# Nanobody design against a betaproteobacterial STAS domain

The nanobody covered a surface near the C-terminal end of a STAS domain-containing protein from Betaproteobacteria, made up of short helical stretches, the adjoining loops and a little of a strand. A structure prediction model supplied every structure and judged every change in binding, so nothing here was measured experimentally.

Target sequence: MIRDAGDRIEVSGPLTLGKAREMLEAGSALIKRPETVFDLSRVKEVDSSGLTVVFGWVRAAKSQGKTARISNPPQNLLSLAALYGVTELLPLA

Starting nanobody (VHH): EVQLQESGGGLVQAGGSLRLSCAASGRTVSDYNIGWFRQAPGKEREFVAEIAKIGGRTYYADSVKGRFTISRDNAKNTVYLQMNSLKPEDTAVYYCAARNPRTGIFDYWGQGTQVTVSS

Structure prediction before any mutation:
Amino acid sequence: MIRDAGDRIEVSGPLTLGKAREMLEAGSALIKRPETVFDLSRVKEVDSSGLTVVFGWVRAAKSQGKTARISNPPQNLLSLAALYGVTELLPLA
Amino acid sequence: EVQLQESGGGLVQAGGSLRLSCAASGRTVSDYNIGWFRQAPGKEREFVAEIAKIGGRTYYADSVKGRFTISRDNAKNTVYLQMNSLKPEDTAVYYCAARNPRTGIFDYWGQGTQVTVSS
Repeated sequence: MIRDAGDRIEVSGPLTLGKAREMLEAGSALIKRPETVFDLSRVKEVDSSGLTVVFGWVRAAKSQGKTARISNPPQNLLSLAALYGVTELLPLA
Repeated sequence: EVQLQESGGGLVQAGGSLRLSCAASGRTVSDYNIGWFRQAPGKEREFVAEIAKIGGRTYYADSVKGRFTISRDNAKNTVYLQMNSLKPEDTAVYYCAARNPRTGIFDYWGQGTQVTVSS
């Protein structure tokens, strides 16, 4: 589930392989402001597809001349980013 | 722009403790997410820990969780990495880094401090 809360986009569904395309598309459709923050505080399930979704949102925003960043990433997202060596590039708010 | 300087590195026996400091200048440290990274010879730089500017939420690499603690002292404009139960595999140059508030990625880096853990 992805919801536009005005000042942020709330993400509450899993960021996993089975949901990745749905979450990528739903989040990308909500990139309307010059800066978008995806709040991951309610995300409980993440696999490597979750990183792909986050970077997909970043690319979608960039293609429109906008920015996307994430806030409150779950620890396992950061663990995956560290495993793949991309923590430096994961844009946090 | 923010300038970062690490200190507190040195030689320590396995099982020992060290506290690293990351002193910020030019800007206020509380305006930044601050992280620690490390790089051993012949290996890629790897994430160790991070403290968020807002709320002070902390994150740790799995290899250090439970042994290392990141903290911030705004009055001293400094972030600390308390390293307990040190292992030889923790031997590395440790860098502190700050995320650029505009881009969200780690753009600002210190010069590093050597930590050597002897067995």

Residues are numbered sequentially along each chain, not by an antibody scheme. In the starting model, the binder's framework met the target's helices: F37, R45 and W109 gathered around target E88, and F47 lay against target A82 and T87. CDR2 reached the target loop containing N72 and P73, while CDR3 ran along target E88 to L92 and touched target R69. Each round made one mutation in the best design so far.

## Round 1: R57N

R57N, in CDR2, left the ranking essentially unchanged and was not kept. The arginine had packed against target N72 and hydrogen-bonded to the backbone of target N72 and P73. The shorter asparagine only grazed target S71, N72 and A93, and the binder shifted.

In the new pose, binder N33 hydrogen-bonded to target R69 and the backbone of target L92, and binder E50 packed against that leucine. Meanwhile, binder F47 left target A82, and binder Y59 and P101 lost their hydrogen bonds to target P73 and R69. These gains and losses may have roughly cancelled.

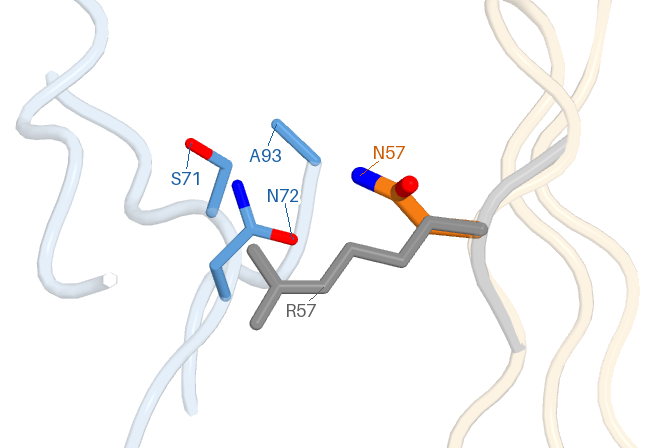
R57N near target S71, N72 and A93, with the old binder laid onto the new pose, the old side chain gray, the new one orange and target residues blue. These views use one predicted model apiece and draw its polar contacts as dashes; a bond that most other predictions lack is treated as absent in the text.

## Round 2: G104S

The CDR3 mutation G104S ranked far lower than the starting design. Glycine had formed a backbone-to-backbone hydrogen bond with target L92, whereas the serine variant could not be placed reliably. Glycine allows close approach and unusual backbone angles, so even a small side chain may have disturbed this pairing.

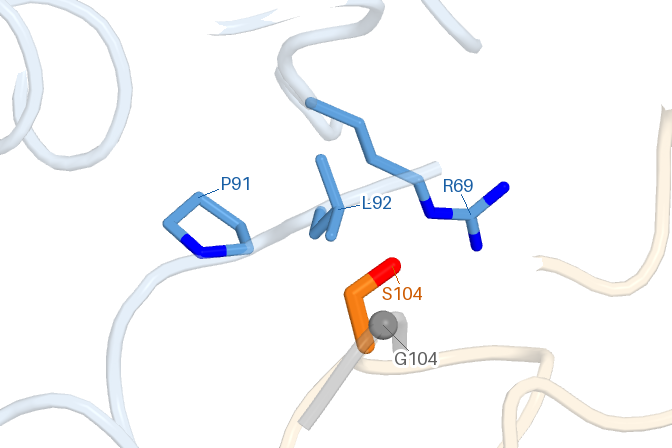
G104S with target R69, P91 and L92.

## Round 3: P101T

P101T, also in CDR3, was predicted to improve binding and became the best design so far. Both proline and threonine hydrogen-bonded through their backbone to target R69, so the contacts did not explain the gain. Removing proline's ring may have let the loop settle more comfortably. T101 was carried forward.

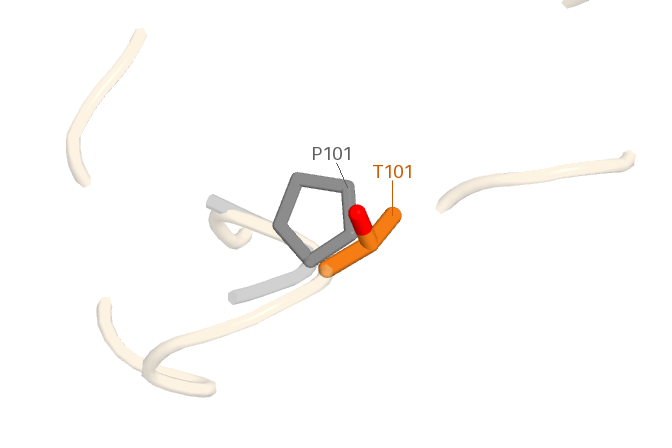
P101T, with no target residue close enough to be drawn.

## Round 4: A52R

Mutation A52R in CDR2 produced a much poorer predicted binder. The alanine had made no consistent contact with the target, and the arginine variant had no dependable pose. A long, charged side chain may have been hard to accommodate among the neighboring binder residues that did touch the target.

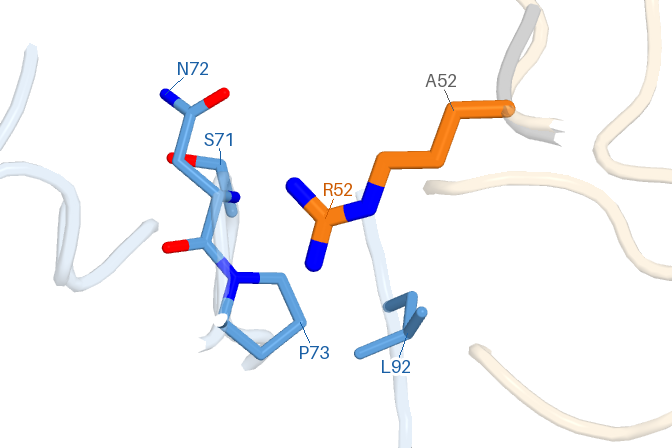
A52R laid onto the earlier design's pose, with target S71, N72, P73 and L92.

## Round 5: R99K

R99K, in CDR3, was predicted to impair binding severely. The arginine had hydrogen-bonded to the backbone of target L90 and packed against target L92; with lysine, the binder's placement became uncertain. Both residues are positive, so charge alone seemed insufficient. Arginine's flat guanidinium group probably offered a combination of reach, hydrogen bonding and packing that lysine could not reproduce.

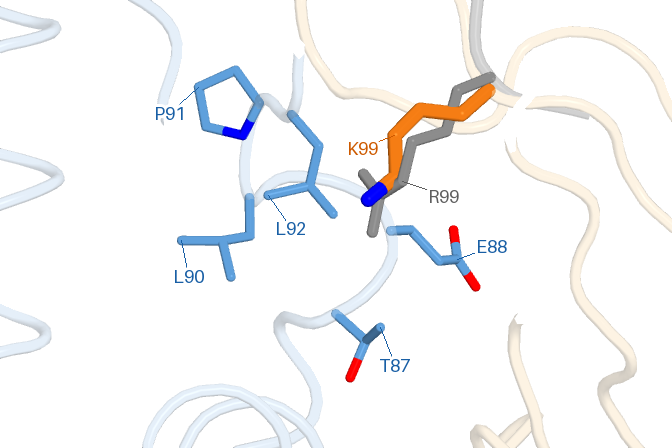
R99K laid onto the earlier design's pose, with target T87, E88, L90, P91 and L92.

## Round 6: G104E

With G104E in CDR3, the design ranked far lower. No trustworthy pose emerged to preserve the glycine's backbone hydrogen bond with target L92. Small, neutral serine and larger, acidic glutamate had now fared alike, suggesting that the difficulty lay in having a side chain here at all.

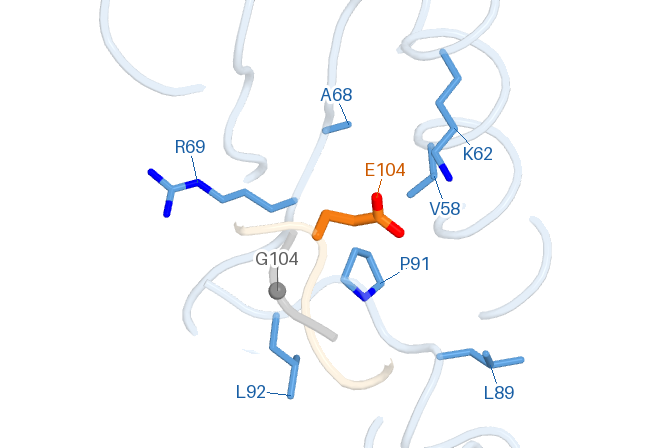
G104E with surrounding target residues, including R69, L89, P91 and L92.

## Round 7: R102E

The charge reversal R102E in CDR3 made a far poorer predicted binder. The arginine had only brushed target R69, and the glutamate variant was not docked with any certainty. An acid might have been expected to suit a nearby target arginine, so this contact did not account for the loss. An effect on the loop's shape or the wider charge balance was possible.

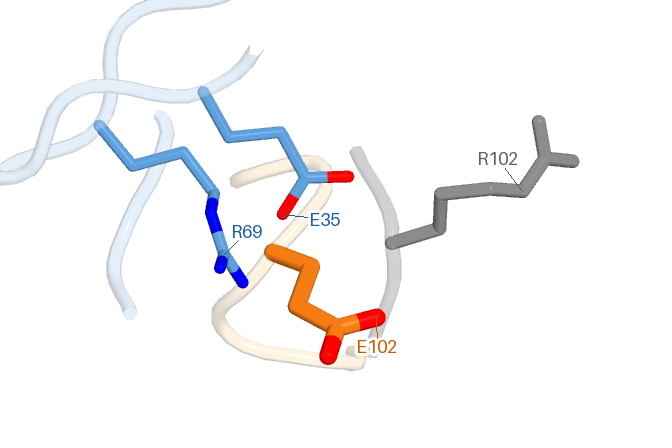
R102E laid onto the earlier design's pose, with target E35 and R69.

## Round 8: Y59W

Y59W, in CDR2, ranked lower than the best design so far. The tyrosine had hydrogen-bonded to the backbone of target P73 and packed against target P73, Q75 and L78. Tryptophan packed against target R69 instead. Elsewhere, binder F47 lost its packing with target A82, binder I105 with target P91, and binder W109 with target E88. The larger ring, lacking tyrosine's hydroxyl, apparently fitted the original site poorly and loosened other parts of the interface.

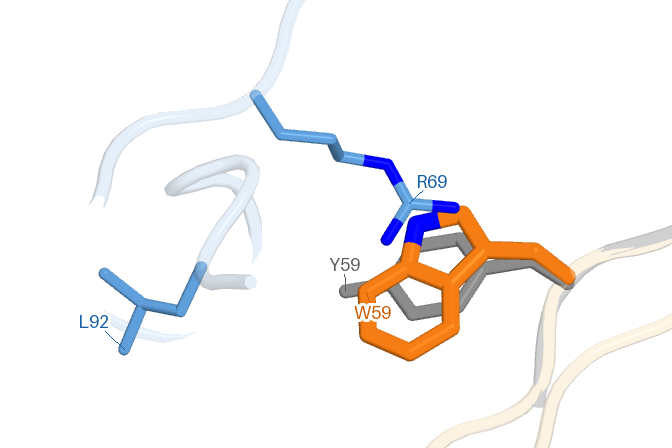
Y59W with target R69 and L92, the old binder laid onto the new pose.

## Round 9: R57Y

A large drop in ranking followed the CDR2 mutation R57Y. In the best design so far, the arginine had hydrogen-bonded to the backbone of target P73, but the tyrosine variant found no reliable arrangement. Since asparagine had been tolerated in the starting design, losing the arginine was probably not the whole cause. A rigid aromatic ring may have suited this spot poorly.

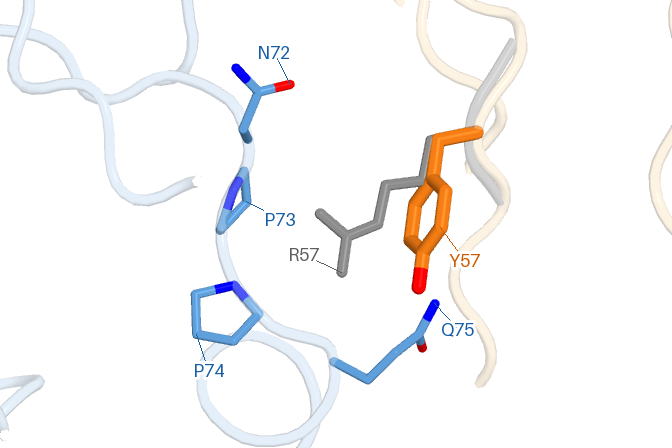
R57Y laid onto the earlier design's pose, with target N72, P73, P74 and Q75.

## Round 10: E50T

E50T, in CDR2, was predicted to impair binding greatly. The glutamate had made only glancing contact with target L78 and L92, yet threonine left the pose in doubt. So light a contact did not explain the result. The glutamate may have helped organize the binder's own surface.

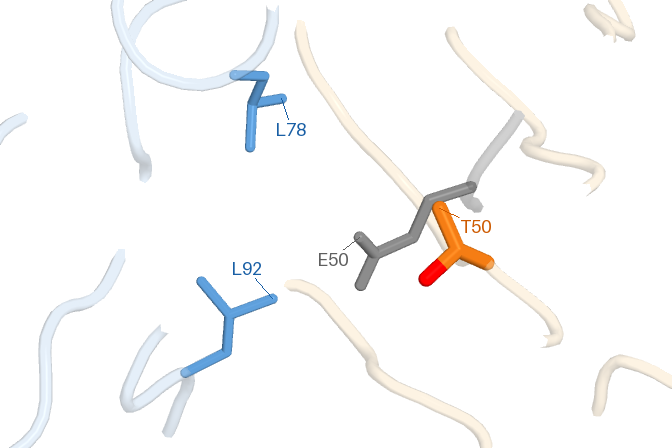
E50T with target L78 and L92.

## Round 11: E50D

The more conservative E50D also ranked far lower. Aspartate kept the negative charge on a side chain one carbon shorter, but no credible pose replaced the one in which glutamate skimmed target L78 and L92. Taken with the threonine result, this suggested that the position needed glutamate's length, whether or not its charge also mattered.

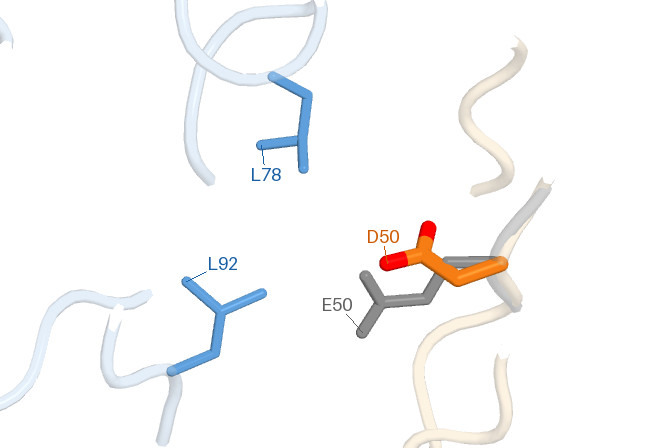
E50D laid onto the earlier design's pose, with target L78 and L92.

## Round 12: N33E

N33E, in CDR1, yielded a much poorer predicted binder. The asparagine had lain just within reach of target L92 and A93, and the glutamate variant could not be positioned with confidence. Those residues offered no positive side chain to pair with an acid, and the chain as modelled ended at target A93. Negative charge may therefore have been unwelcome there.

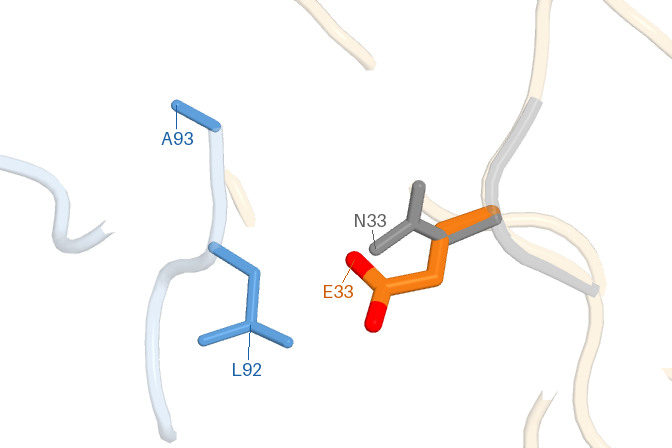
N33E laid onto the earlier design's pose, with target L92 and A93.

## Round 13: R57L

Predicted binding was heavily impaired by R57L in CDR2. Leucine's side chain could not replace the arginine's hydrogen bond to the backbone of target P73, and the variant's pose was unresolved. With asparagine tolerated and both tyrosine and leucine disfavored, the position appeared to prefer strongly polar side chains, although asparagine had been tested before P101T was adopted.

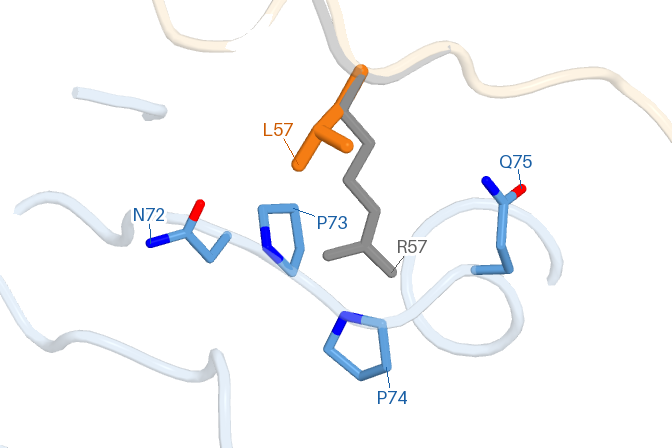
R57L laid onto the earlier design's pose, with target N72, P73, P74 and Q75.

## Round 14: Y32F

The CDR1 mutation Y32F ranked far below the best design so far. The tyrosine had no regular contact with the target, yet removing its hydroxyl left the complex without a well-defined pose. The interface contacts offered no explanation; the hydroxyl may have supported the binder's loops from within.

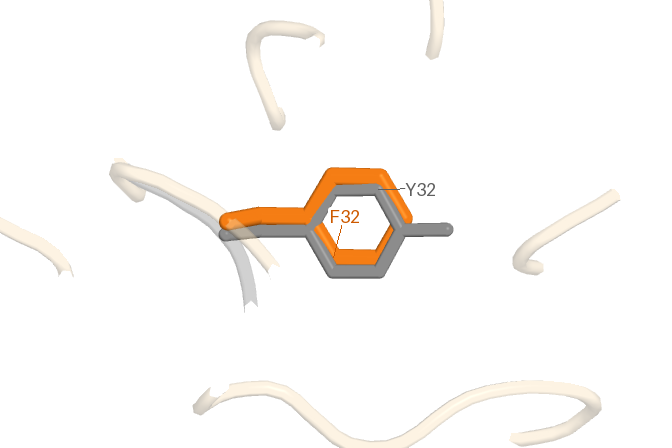
Y32F laid onto the earlier design's pose, with no target residue near enough to be drawn.

## Round 15: I105L

I105L, in CDR3, gave a far better predicted binder and became the best design so far, with T101 retained. Leucine packed against target L89 and P91, just as isoleucine had. Neighboring binder F106 lost both its packing and its backbone hydrogen bond with target E88, so added contacts did not explain the gain. Leucine branches farther from the backbone than isoleucine, which may have let it sit more easily on this hydrophobic patch.

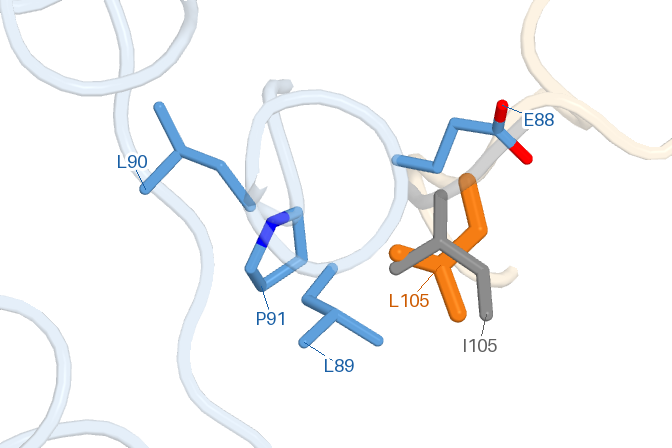
I105L with target E88, L89, L90 and P91.

## Round 16: A52R

Tried again on the design carrying T101 and L105, A52R ranked far lower. As before, the CDR2 alanine had no lasting target contact, and the arginine variant lacked a convincing pose. The same result in both backgrounds suggested that arginine was a poor fit for this position itself.

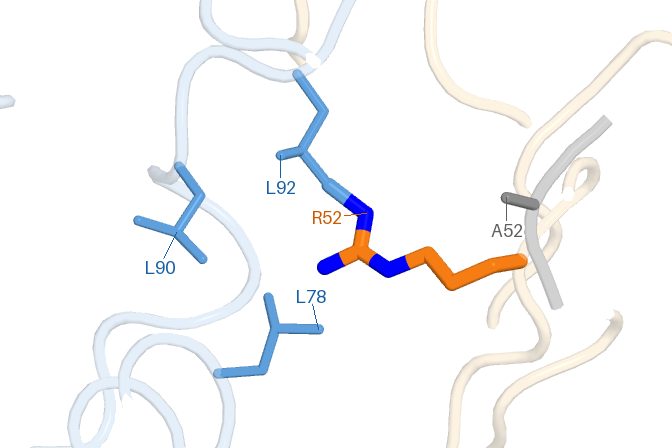
A52R with target L78, L90 and L92.

## The resulting design

The best design overall carried P101T and I105L. It ranked far higher than the starting nanobody, and its interface was predicted with confidence.

Final sequence: EVQLQESGGGLVQAGGSLRLSCAASGRTVSDYNIGWFRQAPGKEREFVAEIAKIGGRTYYADSVKGRFTISRDNAKNTVYLQMNSLKPEDTAVYYCAARNTRTGLFDYWGQGTQVTVSS

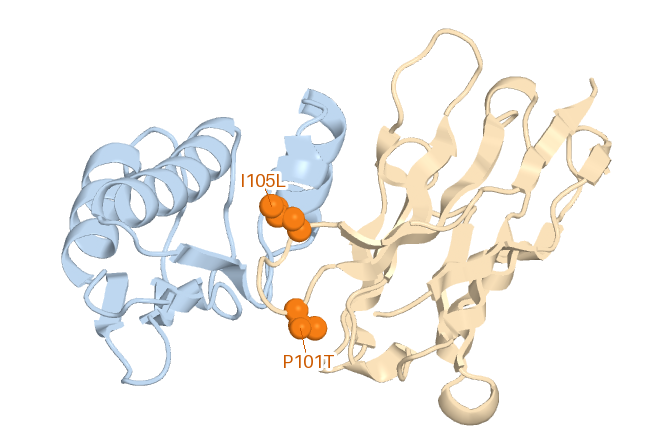
The whole final complex, with the target pale blue, the binder pale orange and the side chains that differ from the start as orange spheres.

## What this target wants from a binder

The predictions favored a CDR3 that fitted closely along target L89 to L92. That meant arginine at binder position 99 to reach the backbone of target L90, glycine at 104 to pair with the backbone of target L92, and leucine at 105 to cover target L89 and P91. At binder position 101, whose backbone bonded to target R69, threonine was preferred to proline.

In CDR2, the models favored tyrosine at 59, which combined a hydrogen bond to target P73 with packing on target P73, Q75 and L78. The backbone of binder T58 also bonded to target Q75. The framework supplied the rest: binder F37 and W109 packed on target E88, binder R45 formed a salt bridge with it, binder F47 covered target A82 and T87, and binder D62 hydrogen-bonded to target S79. These framework positions were never mutated, so their preferences remained untested.

On the binder, the predictions argued against lysine at 99, a side chain at 104, tryptophan at 59, arginine at 52, largely hydrophobic residues at 57, and glutamate at 33 or 102. They also favored leaving binder Y32 and E50 alone: although these hardly met the target, if at all, even conservative mutations there were predicted to impair binding severely.